# Designing a minibinder against a Chloroflexota VOC domain

The target was a VOC domain-containing protein from Chloroflexota.

Target sequence: MMRFKHYTIAVHDLGSAVQNYKNLFGMDALNEPQHNDIGNFDSVSMGYEGKTVLQLIQSSSEDTPVARLMRDRVNEFNPHGEGVYLLAFEADDPEELAHNIESHGGRITRIPGSTNFFVHPTSSNFGFMEIFPTPK

Starting binder sequence: MKKVDVIIRMDLENVEYDPDMGGYVTVELEDGEILAFIPKKDENGEPYYKIPSSDSNNNEYSEEELKMLKEILEKLKKLPGVTITMEEE

Modelled complex:
């Protein structure tokens, strides 16, 4: 079984985006900005009553996966390439799910040393998905 | 939990850029498994690669995860032109 965990939105200016989601939707910033040294981005979890609905992320440099994706999305109506970056799901048995996906011709990409994996967007109608194990 | 730093250097022929994979690069192992990595450049502009980190891991690995990591890195080493630096803390 698979359950929705949260989604991630890549934004141009994290501070402004946090304030925007507070103002428009009444969400809380559930943490101070957190820096991911490997991915080189900052993030804030947004939600209600301590429960995360989404994460806002801002790349710290021009050479990150996030920054590359944002550049590819730039257009007349979206001058900074902002938008949904990743959909996070939990699965009770990630390996069983991975095998089921592959047995039906779907594609996955694994993360070394982790039970987490990505579903290739061509297998999920261009939703970029990451599968996490359900917390015990 | 152990904090582990892994740096991977690979010949470009082993690495595929897939623009649909959220900005990650991919490497196919001999057994058909496909792995995701984050491309980086050092101060001389030379490429190297890091393992993606989930919010919950932050470079820390349980004993079971560390075993999985070491096993998959041994498979990666079978590709030509792969050099792996691994530091455990």
């Amino acid at each position: 079984m698979m359950r929705f965990k949260h989604y991630t939105i890549a934004v141009h200016d994290l501070g402004s985006a946090v304030q925007n989601y507070k103002n428009l939707f009444g969400m809380d910033a559930l943490n101070e900005p957190q820096h991911n040294d490997i991915g080189n981005f900052d993030s804030v979890s947004m939600g209600y009553e301590g429960k995360t609905v989404l994460q806002l992320i801002q790349s710290s440099s021009e050479d990150t996966p996030v920054a590359r994706l944002m550049r590819d999305r730039v257009n007349e109506f979206n001058p900074h390439g902002e938008g949904v970056y990743l959909l996070a799901f939990e699965a009770d048995d990630p390996e069983e799910l991975a095998h089921n996906i592959e047995s039906h011709g779907g594609r996955i990409t694994r993360i070394p040393g982790s039970t987490n994996f990505f579903v290739h967007p061509t297998s999920s109608n261009f939703g970029f998905m990451e599968i996490f194990p359900t917390p015990k | 939990m152990k904090k582990v730093d892994v740096i991977i250097r690979m010949d470009l022929e082993n690495v595929e850029y897939d623009p649909d994979m959220g900005g990650y690069v991919t490497v196919e192992l001999e057994d058909g498994e496909i792995l995701a990595f984050i491309p980086k450049k050092d101060e001389n502009g030379e490429p190297y690669y890091k393992i993606p980190s989930s919010d919950s891991n932050n470079n820390e690995y349980s004993e079971e995860e560390l075993k999985m990591l070491k096993e998959i890195l041994e498979k990666l080493k079978k590709l030509p032109g792969v050099t792996i630096t691994m530091e455990e803390e």

All structures and binding effects described here are computed predictions and should not be taken as experimental results.

1. The first design changed the binder's Gly23 to Leu, Ile38 to Pro and Leu69 to Ile. Predicted affinity fell sharply, and the starting sequence remained the running best. Binder Ile38, in the third strand, had rested against the target's own Ile38 and Pro65, but the variant could not be placed reliably. Proline lacks a backbone NH and suits strands poorly, making it a plausible culprit among the three.

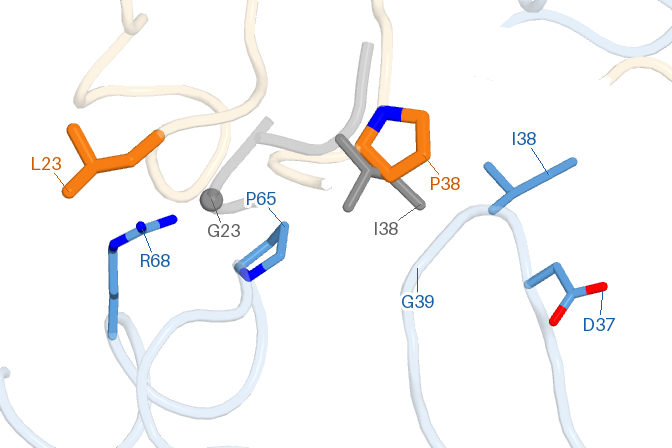
Binder Ile38 to Pro and Gly23 to Leu near target Ile38, Pro65 and Arg68, with old side chains gray, new ones orange and target residues blue. The close-ups each come from a single predicted structure, whose polar contacts are dashed; the text counts only contacts that most of the models share.

2. Changing the binder's Ala36 to Met, Ile38 to Met and Leu69 to Phe was predicted to be damaging. Ala36 had made a backbone-to-backbone hydrogen bond with target Arg110 and lain against Phe118, while Leu69, in the binder's helix, had covered target Pro112 and Gly113. No dependable binding arrangement emerged, so the idea that the new side chains fitted poorly is only an inference.

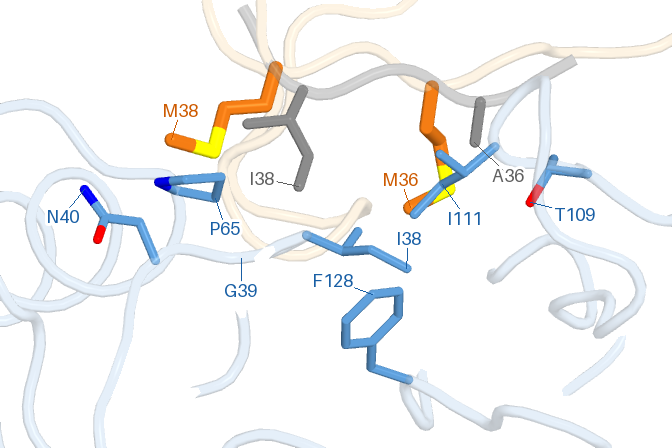
Binder Ala36 to Met and Ile38 to Met, with target Ile38, Pro65, Thr109 and Phe128.

3. With binder Gly22 to Gln, Asp55 to Asn and Asn57 to Arg, the design ranked better and became the running best. In its loop, Gln22 kept glycine's backbone hydrogen bond to target Tyr85, added another to that residue's backbone, and settled against target Leu69, Tyr85 and Phe128. Asn55 gave up the aspartate's hydrogen bond to target Gln55, and position 57 had no lasting contact before or after. Glutamine, long enough to cover nonpolar surface and polar at its tip, seemed the likeliest contributor, though it was not tested alone.

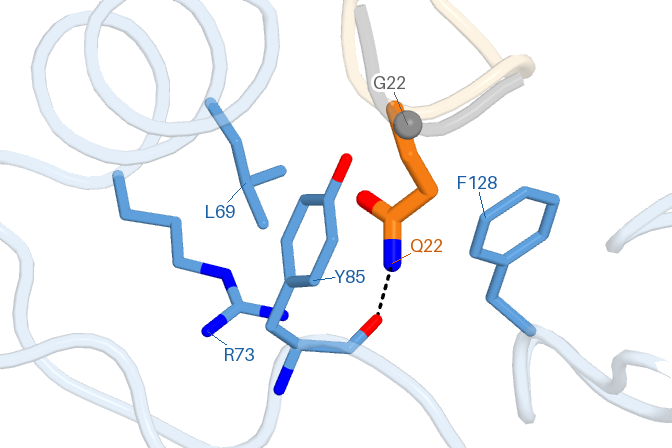
Binder Gly22 to Gln beside target Leu69, Arg73, Tyr85 and Phe128.

4. Binder Ala36 to Leu and Glu65 to Pro made a design far less likely to bind, by the model. Its position on the target was uncertain. Like methionine, leucine may have been too large for a site where the binder's backbone came close to target Arg110. Glu65 had only grazed target Gly113, but a proline there could also have disturbed the binder's helix.

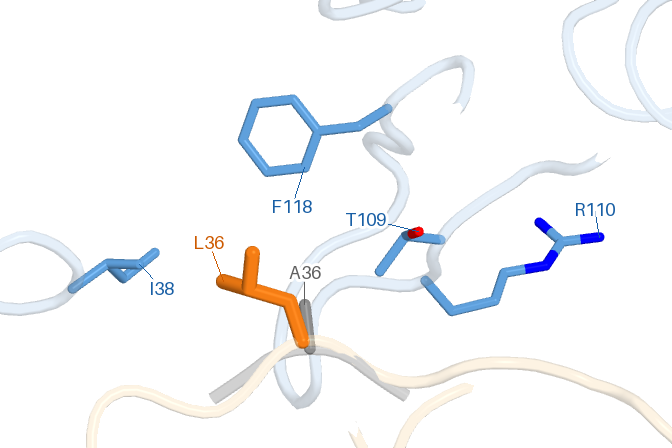
Binder Ala36 to Leu with target Ile38, Thr109, Arg110 and Phe118.

5. The binder loop substitutions Gly23 to Asp and Tyr24 to Phe were predicted to be tolerated, ranking about level with the running best, which stayed in place. Asp23 formed a salt bridge with target Arg68, where glycine had made a backbone hydrogen bond. Phe24 kept tyrosine's contacts with target Phe118 and Phe128 and also reached Pro65. Binder Gln22, however, lost its backbone hydrogen bond to target Tyr85, so gains and losses may have cancelled.

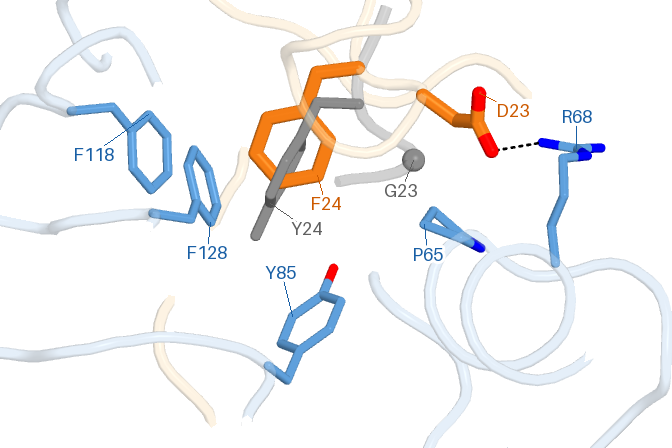
Binder Tyr24 to Phe and Gly23 to Asp among target Pro65, Arg68, Phe118 and Phe128.

6. Predicted affinity rose with binder Ile34 to Glu and Ser56 to Glu, and this design became the running best. Glu34, in the third strand, retained isoleucine's contact with target Thr109 and its backbone pairing with Arg110, while adding a hydrogen bond to Thr109 and a salt bridge to Arg107. Glu56 paired with target Lys5, whereas the serine had had no regular partner. Both acids met positive charges, a reasonable explanation for the gain, although their shares could not be separated.

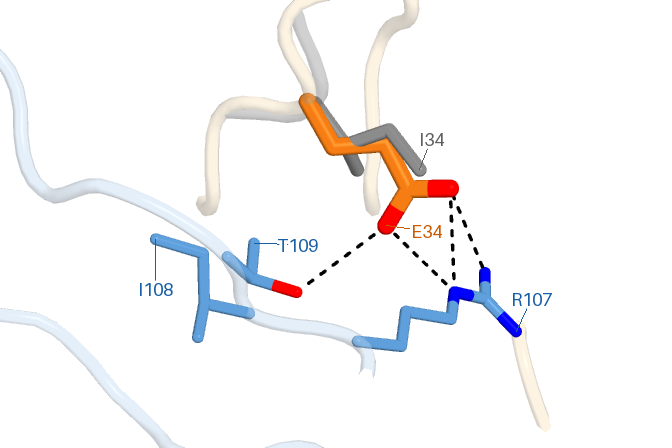
Binder Ile34 to Glu alongside target Arg107, Ile108 and Thr109.

7. The combination of binder Asp5 to Tyr, Asp20 to Ser and Ile38 to Thr was computed to be strongly unfavorable. Position 5 made no sustained contact either way, and position 20 only skimmed the area around target His120. Thr38 hydrogen-bonded to the backbone of target Ile38 and touched Gly39 and Pro65, but gave up isoleucine's nonpolar contact with target Ile38. Binder Pro39, Lys40 and Lys50 also lost contacts, suggesting that a smaller, polar residue held this region less well.

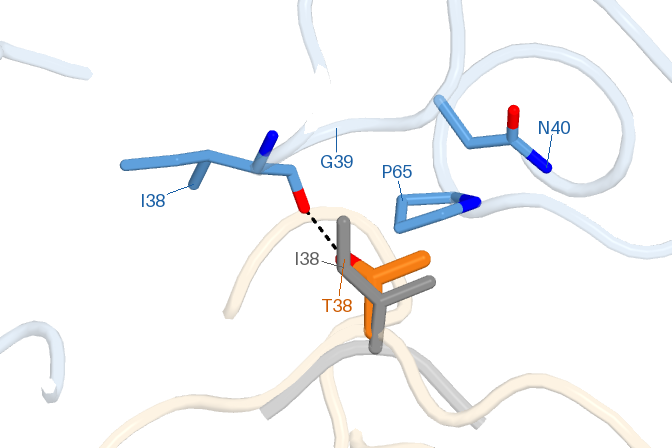
Binder Ile38 to Thr with target Ile38, Gly39, Asn40 and Pro65.

8. A design carrying binder Tyr24 to Trp, Phe37 to Glu and Lys50 to Ala ranked far worse. Tyr24 had sat against target Phe118 and Phe128, Phe37 against target Pro112, and Lys50 against target Ile38. The model found no convincing placement for the variant. Enlarging one ring, replacing another with a charge and trimming the lysine could each have upset a nonpolar contact.

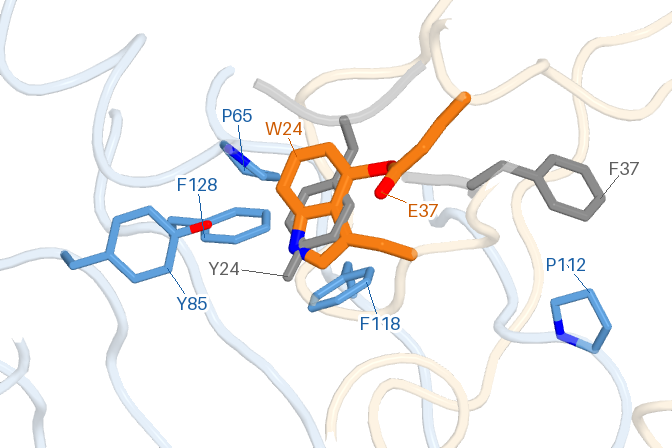
Binder Tyr24 to Trp and Phe37 to Glu, laid onto the earlier design's pose, near target Pro112, Phe118 and Phe128.

9. Binder Glu16 to Asp together with Ile72 to Ser was predicted to be advantageous, giving a new running best. Neither acid at position 16 engaged the target consistently, and Ser72, in the helix, touched target Pro112 as isoleucine had. Elsewhere, binder Leu35, Ala36 and Arg57 gained contacts with target Arg110, Thr109 and Ser114, respectively, while binder Asp18 lost a salt bridge to target Arg107. The substituted residues' own contacts did not explain the improvement.

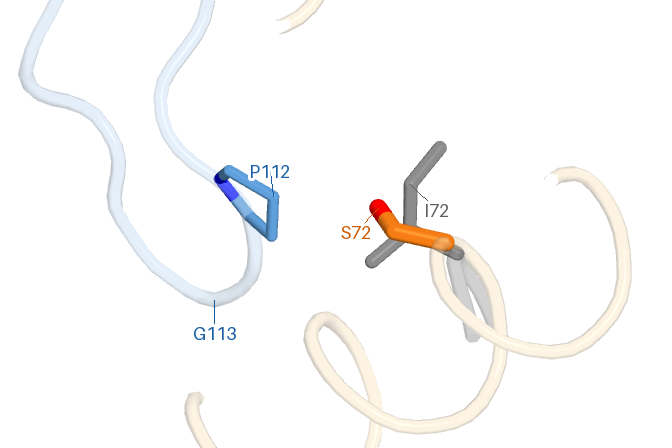
Binder Ile72 to Ser next to target Pro112 and Gly113.

10. After binder Gly23 to Val and Glu56 to Trp, predicted affinity dropped steeply. Val23 traded a backbone hydrogen bond to target Arg68 for contact with target Pro65, Val66, Leu69 and Tyr85, and the neighboring binder Gln22 lost its hydrogen bonds to Tyr85. Trp56 lay across target Asn36, Phe41, Ser43 and Gln55, giving up the Lys5 salt bridge and a contact with Phe132. The added nonpolar contact apparently did not make up for the polar interactions it replaced.

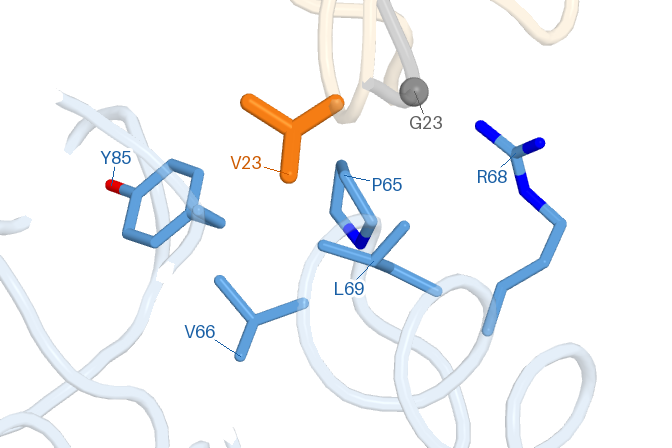
Binder Gly23 to Val among target Pro65, Val66, Arg68, Leu69 and Tyr85.

11. Changing binder Ile51 to Thr and Leu69 to Trp was predicted to be highly damaging. Thr51, in a loop, kept its contact with target Pro112 and added a hydrogen bond to that residue's backbone, while Trp69 covered target Pro112 and Gly113 as leucine had. Farther off, binder Ser53 and Asn55 lost hydrogen bonds to target Asn36. The changes may have shifted the loop carrying them, but the local contacts gave no clear reason for so large a loss.

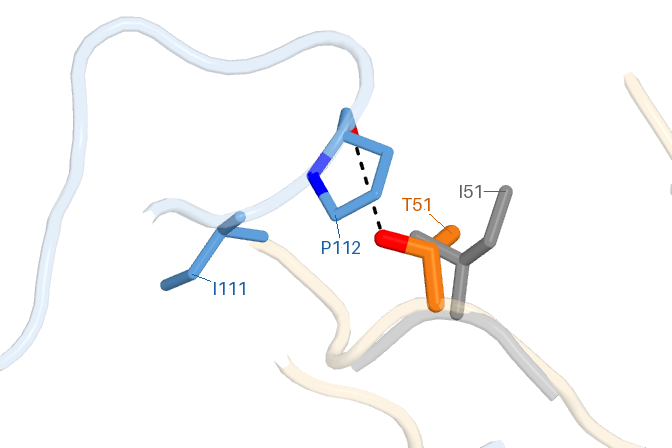
Binder Ile51 to Thr beside target Ile111 and Pro112.

12. Binder Asp18 to Glu, paired with Tyr24 to Phe, ranked worse. The longer Glu18 kept the hydrogen bond to target His120 and formed a salt bridge with Arg107, and Phe24 again added target Pro65 to its contacts. Meanwhile, binder Met21 lost target Phe118, and binder Glu34 and Ala36 no longer lay against target Thr109. Since Phe24 had been tolerated in design 5, Glu18 was the more likely cause, though the surrounding sequence differed.

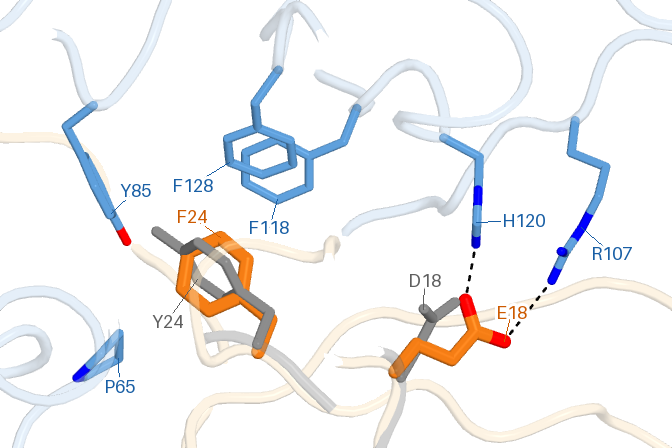
Binder Tyr24 to Phe and Asp18 to Glu, with target Pro65, Arg107, Phe118, His120 and Phe128.

13. The model made binding much less likely with binder Phe37 to Leu and Leu69 to Ile. Both original residues had pressed against target Pro112. Leu37 now only brushed it, Ile69 reached only Gly113, and binder Arg57 lost hydrogen bonds to target Gly113 and Ser114. Although both substitutions kept a hydrophobic side chain, the result suggested that covering this proline depended on shape as well.

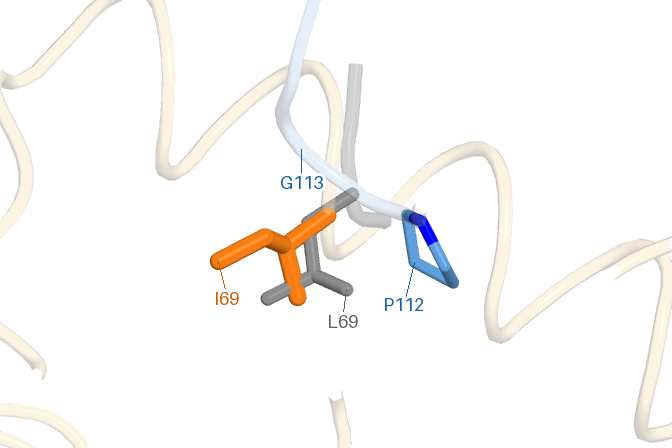
Binder Leu69 to Ile near target Pro112 and Gly113.

14. Binder Leu35 to Arg and Asn55 to Glu were computed to be very unfavorable together. Arg35, in the third strand, still touched target Arg110 and Pro112, but brought its positive charge close to that of Arg110. In the running best, Asn55 had hydrogen-bonded to target Asn36 and Ser43, whereas Glu55 found no stable partner. Charge repulsion, lost hydrogen bonds or both could have accounted for the decline.

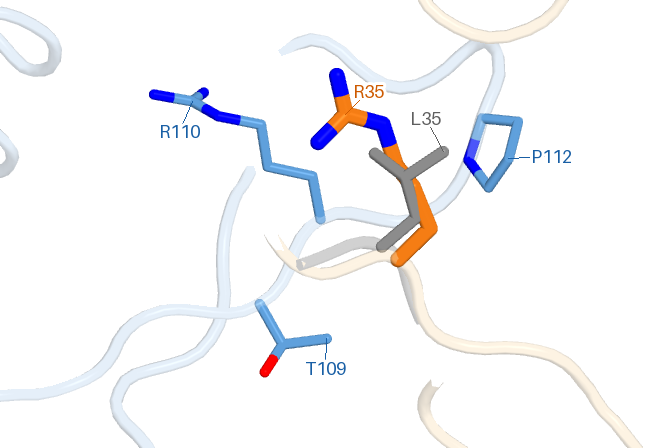
Binder Leu35 to Arg with target Thr109, Arg110 and Pro112.

15. With binder Asn59 to Trp, Met68 to His and Leu69 to Asn, the design ranked much worse. Asn59 had touched target Ile38, and Met68 and Leu69 had together covered the target from Pro112 to Thr115. The predicted complex was too uncertain to show new contacts. Making this face of the helix polar may have weakened its hold, though the bulky tryptophan could also have interfered.

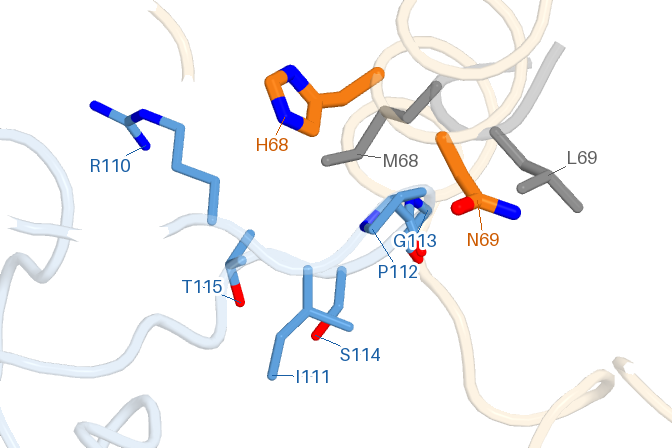
Binder Met68 to His and Leu69 to Asn, laid onto the earlier design's pose, along target Arg110 to Thr115.

16. Binder Glu33 to Asp and Glu65 to Ile brought a large fall in predicted affinity. The shorter Asp33 lost glutamate's contact with target Arg110 and sat near the like-charged target Glu102. Ile65 made firmer contact with target Gly113, but binder Arg57 lost its hold on target Ser114, and binder Ser54 left target Phe132. Shortening the acid may have exchanged a suitable neighbor for a repulsive one, although its effect was not isolated.

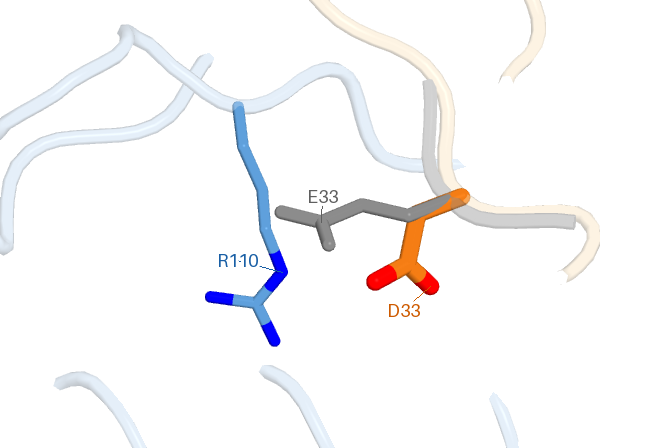
Binder Glu33 to Asp beside target Arg110.

The best design overall was design 9, which ranked far better than the start and had a confidently predicted interface. It carried Gly22 to Gln, Asp55 to Asn and Asn57 to Arg from design 3, Ile34 to Glu and Ser56 to Glu from design 6, and its own Glu16 to Asp and Ile72 to Ser.

Final binder sequence: MKKVDVIIRMDLENVDYDPDMQGYVTVELEDGEELAFIPKKDENGEPYYKIPSSNERNNEYSEEELKMLKESLEKLKKLPGVTITMEEE

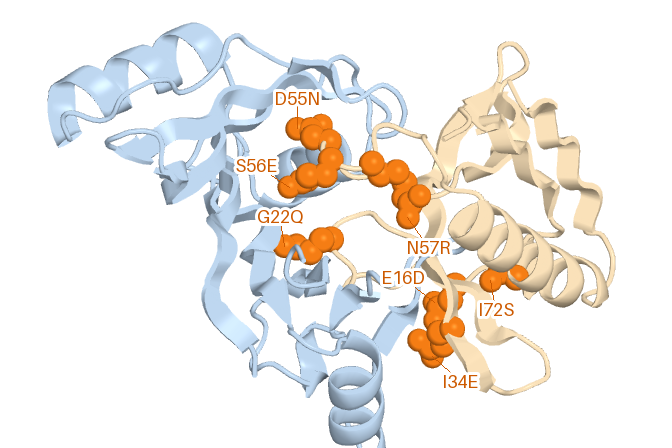
The whole final complex, with the target pale blue, the binder pale orange and the side chains that differ from the start as orange spheres.

Because substitutions came in groups, the lessons for single positions are inferences. The predictions favor a binder strand whose backbone pairs with target Arg110 through positions 34 and 36, with a small alanine at 36 and isoleucine at 38 against target Ile38 and Pro65. They favor close nonpolar cover of target Pro112 to Thr115 by binder Leu35, Phe37, Ile51, Met68 and Leu69, although serine suffices at 72. Target Phe118 and Phe128 are met by binder Met21 and a tyrosine or phenylalanine at 24.

Around these contacts, the predictions favor well-matched polar residues on the binder: Asp18 for target His120, Gln22 for Tyr85, Asn55 for Asn36 and Ser43, Arg57 for Gly113 and Ser114, and glutamates at 33, 34 and 56 for Arg110, Arg107 and Lys5. They argue against branched hydrophobic residues at binder position 23, bulk at 36, a positive charge at 35, a shorter acid at 33, and replacing Phe37, Ile38 or Leu69, even with something chemically similar.